The target is a (2Fe-2S)-binding protein from Actinomycetota: MAASKVATLGELTDAVPHRVEVDGVPVCLVRFGDEVKAIHDTCSHQEWSLTDGGTVYGNEVECSLHGSAFDLDDGRPSSLPATRPIPTFAVEIDGDAVLLDVHAPTNDAPFPDH

The starting binder is an antibody Fv: VH: QVQLQETGGGLVQPGGSMKISCVTSGFKLYVASMSWVRQSPGKGLEWVAEIQMKSDGYTTYYAPSVKGRFTVSRDDSQNMVYLQMNNLRAEDTGIYYCAQPRRTYGALAYWGQGTTVTVSS VL: DIVLTQTPLTLPVSPGQRATISCRASQSLLYDGDNYLNWYQQKPGQPPKLLVHAASTLYSGVPARFSGSGSGTDFTLTIHPVEPEDFATYYCQQSLEFPLTFGGGTKLEIK

Co-folded model of the target and the binder:
């Protein structure tokens, strides 16, 4: 499937995790000025939503449940308890439209069950 | 990914001043706190200063041994962190590292290679 | 300021054996269910490398032979089995309050 519009830049507060759902897949978007990065919204350890109380720090989003953090470029966790990466997605900006394709992740991380 | 590189070290006389820098890349500096840590053969590792991120108001903290003499600062647009060191003493001699603490638990996850400051007459 | 005392200062071990390094804090590092005690490895000519944070949580890429334990004022880093690349100096560090402070280090040496 091709990339679709999932948000506008104006909807995204700078450096604040923002949740969208695309074809049943929850995605965590993070805006840095005119850039947007995207990772799957589910922490790989206990399936907690990264956008539910999560914070942006450096190049990571920290999960509010156990303090696991995931890199916004490759989805890899920086510490236990999370040991598995989460899916990452390429983002294209067209005007103010934020585009991505959840069926074309940029890493090999498995999608969470359920 | 995250890279930190210190520059500006060298030889300085007691009572002198020196400014060292940390060039950052692989993350957006304005959403991170940054620390300076020094190491000497006789004293081991010593945390020196921290400057917090934009959303925390750029708050600064200093070790008692340097407070009033050292000033930590940053320029987020240039991905730079600085340490201005005034009234230097022989005991300030060491390798100075910049480091990025984690937000949770505050451990120093990323370190530069260090720059050597020698205070000697 | 929180003082961290590491023992022993030098720890000779043979590869394949267990190494146990102790860190004692002058006051409790436990806050809201978490211990603000971290462990670093340092080899000559290199910066310290984070191994363990929050007393027992391994940082990414750290081999499972490293483990941290303890709570409050008494903490332990254990390496089992010791591998040749593990001969280095190990530091504990508290991150509960400013000024952040380090232990004096423990040098793990080949026996």
């Amino acid at each position: 499937m091709a990339a679709s519009k999932v948000a506008t830049l104006g909807e995204l507060t700078d450096a604040v995790p923002h949740r969208v759902e695309v074809d049943g897949v929850p995605v965590c978007l993070v805006r840095f000025g005119d850039e947007v990065k995207a990772i799957h919204d589910t922490c790989s350890h206990q399936e907690w939503s990264l956008t539910d109380g999560g914070t942006v720090y450096g190049n990571e989003v920290e999960c509010s449940l156990h303090g696991s953090a995931f890199d916004l470029d490759d989805g890899r966790p920086s510490s236990l308890p999370a040991t598995r990466p989460i899916p990452t997605f390429a983002v294209e900006i067209d005007g103010d439209a934020v585009l991505l394709d959840v069926h074309a992740p940029t890493n090999d991380a498995p999608f969470p069950d359920h | 990914q995250v890279q930190l590189q210190e520059t500006g070290g060298g030889l300085v006389q007691p009572g002198g001043s020196m400014k060292i820098s940390c060039v950052t890349s692989g993350f957006k500096l304005y959403v991170a706190s940054m620390s300076w840590v020094r190491q000497s053969p006789g004293k081991g590792l010593e945390w020196v200063a921290e400057i917090q991120m934009k959303s925390d108001g750029y708050t600064t903290y200093y070790a008692p041994s340097v407070k009033g003499r050292f000033t930590v600062s940053r320029d987020d647009s240039q991905n730079m962190v600085y340490l201005q060191m005034n009234n230097l003493r022989a005991e300030d001699t060491g390798i100075y590292y910049c480091a990025q603490p984690r937000r949770t638990y505050g451990a120093l996850a990323y370190w530069g290679q260090g720059t050597t400051v020698t205070v000697s007459s | 300021d929180i003082v961290l005392t590491q023992t022993p200062l030098t720890l000779p071990v043979s590869p394949g054996q267990r190494a146990t390094i102790s860190c004692r804090a002058s006051q409790s590092l436990l806050y809201d269910g978490d211990n603000y005690l971290n462990w670093y490895q340092q080899k000559p000519g290199q910066p310290p490398k984070l191994l363990v944070h929050a007393a027992s949580t391994l940082y990414s890429g750290v081999p499972a032979r490293f483990s941290g334990s303890g709570s409050g004022t008494d903490f332990t880093l254990t390496i089992h089995p010791v591998e040749p690349e593990d001969f280095a100096t190990y530091y504990c560090q508290q991150s509960l309050e400013f000024p952040l402070t380090f232990g004096g280090g423990t040098k793990l040496e080949i026996k």

Numbering is sequential along each chain. H: and L: mark the binder's heavy and light chains, and unprefixed residues are the target's. CDR-H1 and CDR-H3 meet the strand and turn around Tyr57 and Gly58, flanked by acidic Glu35, Glu60 and Glu62. CDR-L2 runs along the loop from Pro77 to Leu80. All structures and binding outcomes here are computed, not measured.

Step 1 is H:F27A, in CDR-H1, where the phenylalanine rests against Gly58 and Asn59. The predicted binding verdict is unfavorable. The variant has no reliable pose, but a methyl group probably cannot replace the ring's cover over this turn.

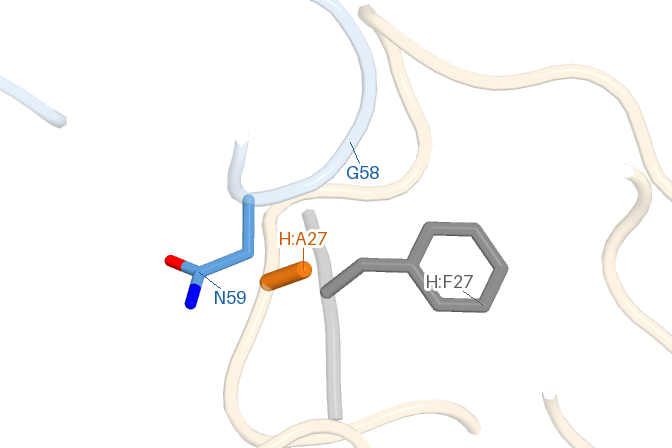
H:F27A near Gly58 and Asn59, with the old side chain gray, the new one orange and target residues blue. Here and below, any dashes link polar atoms that lie close in one sampled model; the description keeps to bonds found in a majority of the models.

Step 2, H:F27L + H:P101F, replaces the same ring and a CDR-H3 proline whose backbone hydrogen-bonds to Tyr57. With this pair, affinity will probably fall sharply. No dependable pose emerges, and either the lost ring or the lost proline rigidity could be responsible.

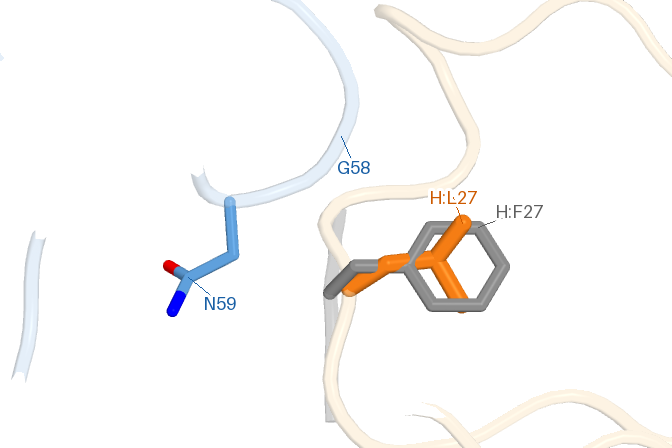
H:F27L beside Gly58 and Asn59.

Step 3, L:L58P + L:S60N, alters CDR-L2 residues that pair backbone to backbone with Leu80 and Ser78, respectively. Modelled binding holds steady. Proline, lacking an amide hydrogen, loses the bond to Leu80 but still touches it, while asparagine keeps the serine's bonds and adds contact with Pro77. The effects may offset each other.

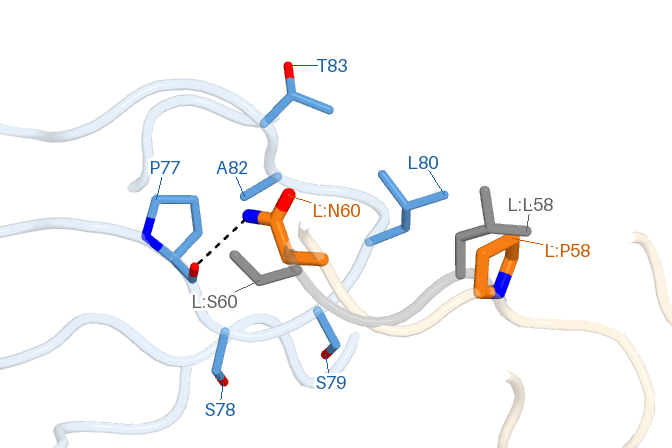
L:L58P + L:S60N along Pro77, Ser78, Ser79 and Leu80.

Step 4 is H:K28Y + H:R103H. The lysine contacts Phe32 and forms a salt bridge with Glu35, and the arginine lies against Thr55 and Tyr57. Relative to the starting design, the pair raises predicted affinity and becomes the current lead. H:Tyr28 lies against Phe32 and Lys37, hydrogen-bonds to Glu35 and Lys37, and pairs its backbone with Gly58. H:His103 keeps the arginine's contacts and adds a hydrogen bond to Glu62. Neutral polar rings seem to suit both sites, though the credit cannot be divided.

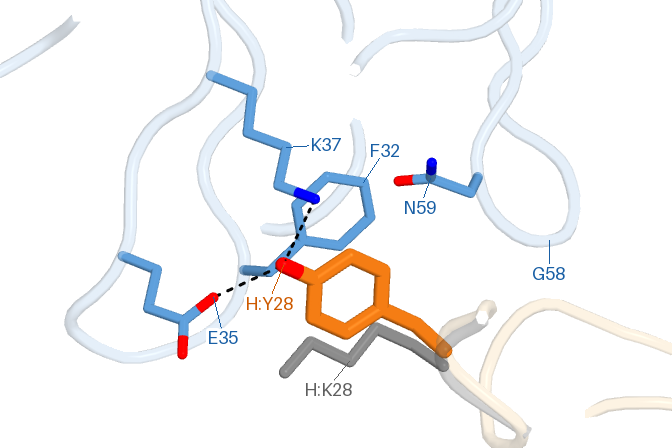
H:K28Y among Phe32, Glu35, Lys37 and Gly58.

Step 5, H:T104D, replaces a CDR-H3 threonine hydrogen-bonded to Glu62. The computed verdict is favorable, and the swap is carried forward. The aspartate sits near the like charge of Glu62, which should be a cost. Elsewhere, L:Ser60 regains a bond to the Pro77 backbone lost in step 4, and L:Tyr59 loses contact with Ser79. The contacts do not explain the gain.

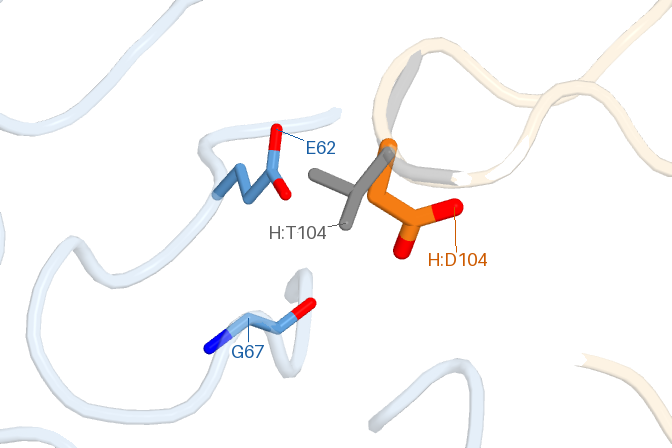
H:T104D near Glu62 and Gly67.

Step 6, H:Q100F + L:Y59H, changes a glutamine that grazes Tyr57 and a tyrosine resting on Ser78. Affinity will probably stay put. The phenylalanine settles against Tyr57, but the histidine only brushes Ser78, and the salt bridge from H:Arg102 to Glu60 disappears. Gains and losses plausibly cancel.

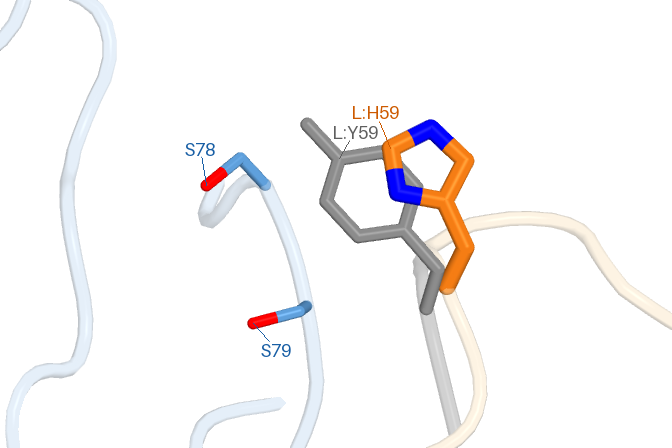
L:Y59H beside Ser78 and Ser79.

Step 7, H:Y28R + L:Y59E, replaces the tyrosine spanning Phe32, Glu35 and Lys37 and the one on Ser78. Predicted binding weakens greatly. No trustworthy pose is found. Arginine might be repelled by Lys37, although the original lysine was accommodated there, and the glutamate may share the blame.

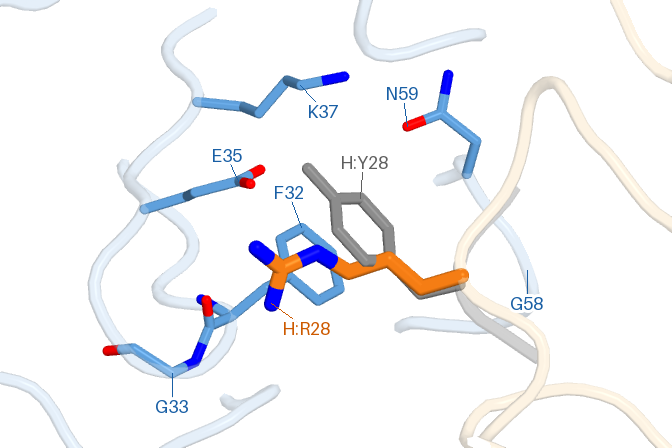
H:Y28R overlaid on the current lead's pose, near Phe32, Glu35 and Lys37.

Step 8, H:Y105F, removes a hydroxyl from a CDR-H3 residue with no persistent target contact. Against the current lead, it keeps expected affinity at baseline. The phenylalanine also stays clear of the target, so the hydroxyl appears dispensable.

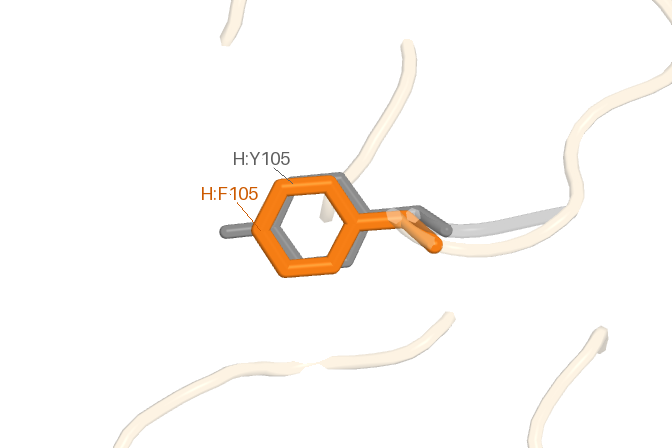
H:Y105F, with no target residue close enough to draw.

Step 9, H:A32I, enlarges a CDR-H1 alanine that sits against Tyr57. The predicted verdict is strongly unfavorable. Isoleucine touches both Tyr57 and Gly58, but the H:Tyr28 backbone bond to Gly58, the H:Arg102 salt bridge and the hydrogen bond from L:His53 to Ser79 are lost. The branched side chain probably wedges a close-fitting interface out of register.

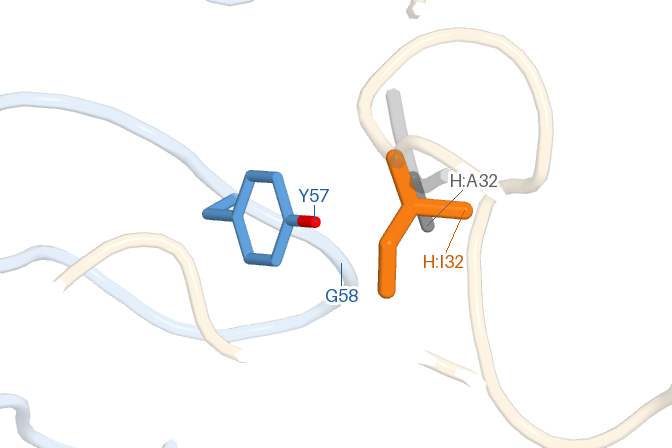
H:A32I against Tyr57 and Gly58.

Step 10, L:S60H, changes the serine that touches Ser78 and bonds to the backbones of Pro77 and Ser78. Affinity will probably be unchanged. Histidine keeps all these contacts, as asparagine did, suggesting that they depend largely on the main chain.

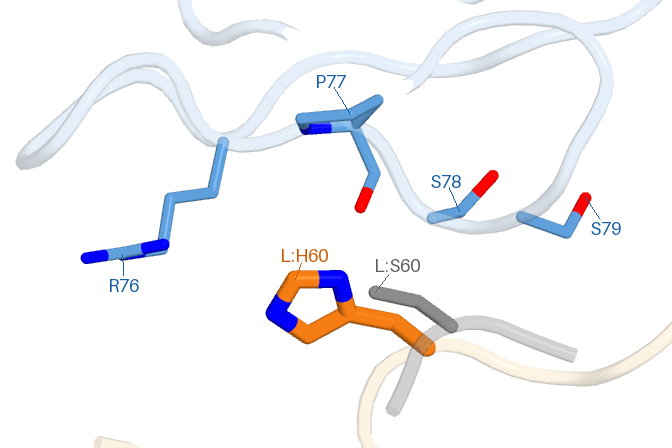
L:S60H beside Arg76, Pro77 and Ser78.

Step 11, H:Q100W, revisits the glutamine at the edge of Tyr57. Modelled binding stays level. Tryptophan makes fuller contact with Tyr57, like phenylalanine before it, but extra aromatic surface from this position apparently adds little.

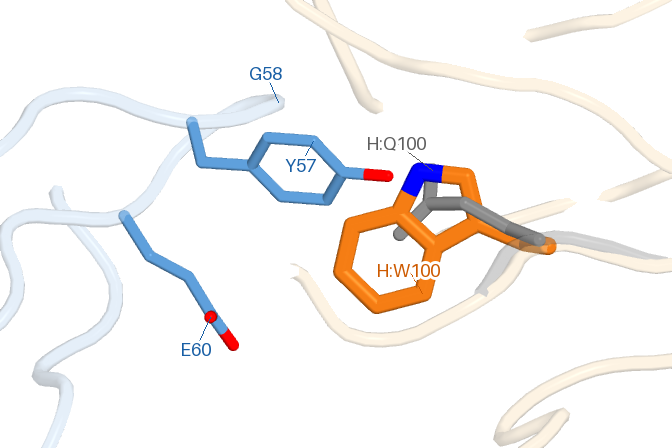
H:Q100W near Tyr57, Gly58 and Glu60.

Step 12 is H:D104R + L:H53S + L:T57Y + L:L58V. The aspartate neighbors Glu62, the framework histidine hydrogen-bonds to Ser79, the threonine touches Leu80, and the leucine pairs with the Leu80 backbone. The set leaves predicted affinity at the current lead's level. Arginine meets Glu62 and Gly67 without a salt bridge, and serine loses the Ser79 bond. Tyrosine covers Leu80 and Pro81, while valine keeps the backbone pairing. Added packing may balance the lost bond.

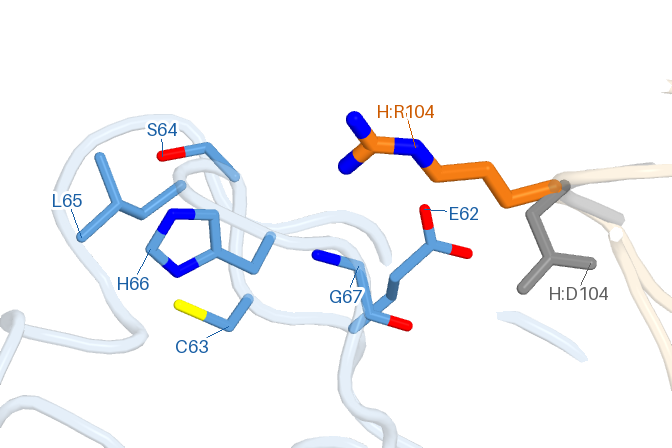
H:D104R near Glu62, His66 and Gly67.

Step 13, H:R102I, replaces the CDR-H3 arginine that forms a salt bridge with Glu60 and a hydrogen bond with Ser78. The computed verdict is unfavorable. Isoleucine makes neither interaction and only skims Tyr57. A long, charged side chain is probably needed to link these two polar partners.

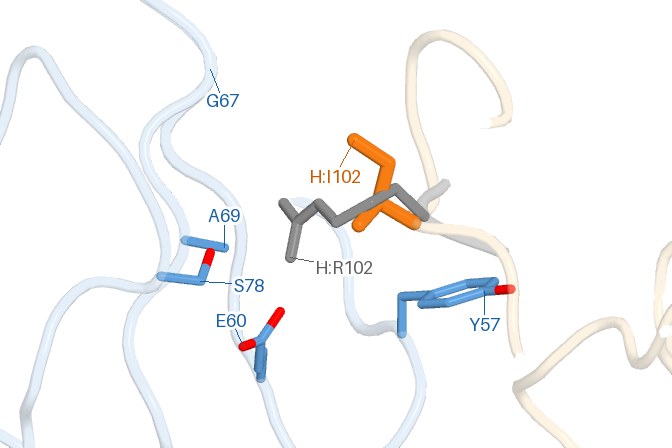
H:R102I among Tyr57, Glu60 and Ser78.

Step 14, L:T57L, changes the CDR-L2 threonine against Leu80. Affinity will probably increase, and this variant becomes the current lead. Leucine keeps the contact, and L:Tyr59 again reaches Ser79. A larger, fully nonpolar side chain likely matches the greasy surface of Leu80 better.

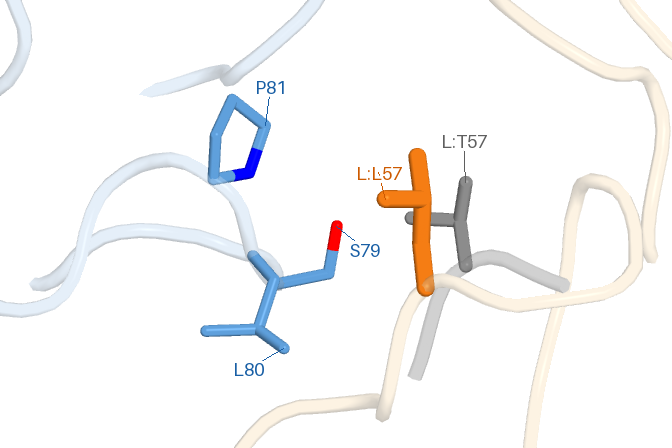
L:T57L beside Ser79, Leu80 and Pro81.

Step 15 is H:G26L + H:Y28H + H:P101Y + H:D104L. The glycine grazes Asn59, the tyrosine engages Phe32, Glu35, Lys37 and Gly58, the proline's backbone bonds to Tyr57, and the aspartate neighbors Glu62. Predicted binding weakens markedly. H:Leu26 still only grazes Asn59, H:His28 misses Lys37, H:Tyr101 keeps the backbone bond, and H:Leu104 touches Gly67. H:His103 also loses Thr55 and Glu62. Replacing glycine and proline may distort both loops, but no single swap can be blamed.

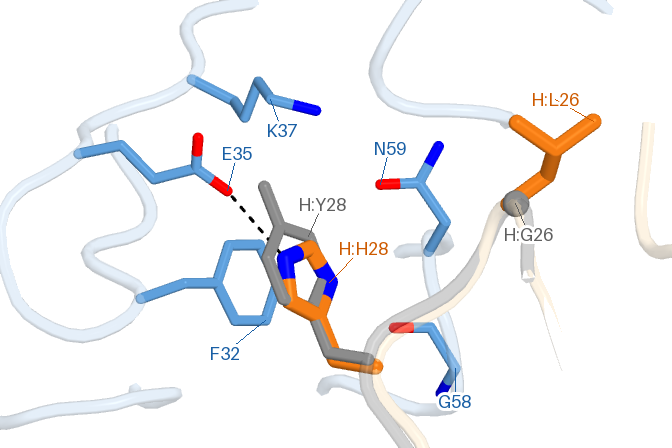
H:G26L + H:Y28H near Phe32, Glu35, Lys37 and Asn59.

Step 16, H:Y28D, changes that same tyrosine alone. Compared with the current lead, it lowers expected affinity steeply. Aspartate still touches Phe32 but loses the bonds to Glu35, Lys37 and Gly58 and puts a negative charge beside Glu35. Repulsion and shorter reach probably both contribute.

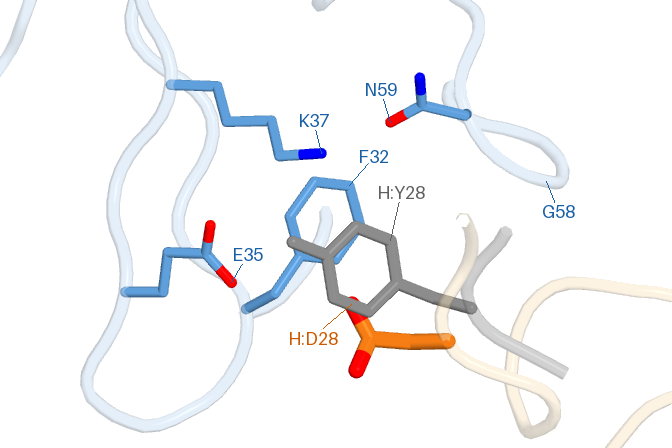
H:Y28D near Phe32, Glu35 and Lys37.

Step 17 is H:S33Y + L:Y31D + L:Y59V + L:S60R. H:Ser33 bonds to Tyr57 through its backbone, and L:Tyr31 has no lasting target contact. L:Tyr59 rests on Ser78 and Ser79, and L:Ser60 pairs with Ser78. The predicted verdict is favorable, and all four swaps are kept. H:Tyr33 retains the backbone bond and adds packing against Tyr57. L:Arg60 lies along Arg76 and bonds to the Arg76 and Pro77 backbones, despite the like charge. L:Asp31 stays off the target, and L:Val59 only brushes the serines. The new tyrosine and arginine contacts are plausible sources of the gain, but neither is tested alone.

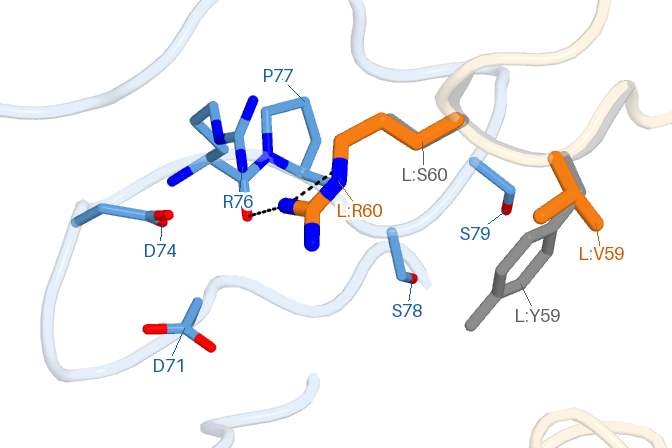
L:Y59V + L:S60R near Arg76, Pro77, Ser78 and Ser79.

The best design overall combines steps 4, 5, 14 and 17, has a confidently modelled interface, and is predicted to bind far better than the start: VH: QVQLQETGGGLVQPGGSMKISCVTSGFYLYVAYMSWVRQSPGKGLEWVAEIQMKSDGYTTYYAPSVKGRFTVSRDDSQNMVYLQMNNLRAEDTGIYYCAQPRHDYGALAYWGQGTTVTVSS VL: DIVLTQTPLTLPVSPGQRATISCRASQSLLDDGDNYLNWYQQKPGQPPKLLVHAASLLVRGVPARFSGSGSGTDFTLTIHPVEPEDFATYYCQQSLEFPLTFGGGTKLEIK

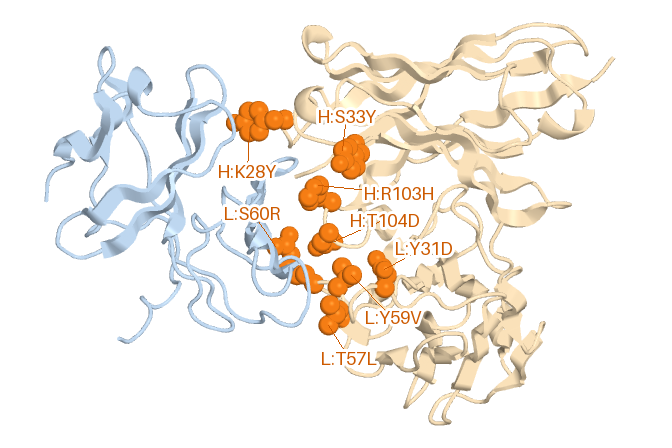
The final complex, with the target pale blue, the binder pale orange and side chains that differ from the start as orange spheres.

For this target, the predictions favor a close fit around Tyr57 and Gly58, with phenylalanine at H:27, a small residue at H:32 and, more tentatively, tyrosine at H:33 and proline at H:101. They favor tyrosine at H:28 to span Phe32, Glu35 and Lys37, and arginine at H:102 to link Glu60 and Ser78. Near Glu62, the preferred design carries histidine at H:103 and, for unclear reasons, aspartate at H:104. CDR-L2 does best with leucine at L:57 against Leu80, while L:60 accepts varied polar side chains that preserve its backbone pairing. Rings at H:100 and hydroxyl removal at H:105 offer no clear computed gain. The changes to avoid are trimming H:27 to alanine, adding bulk at H:32, placing an acid at H:28 and replacing H:Arg102 with a nonpolar residue.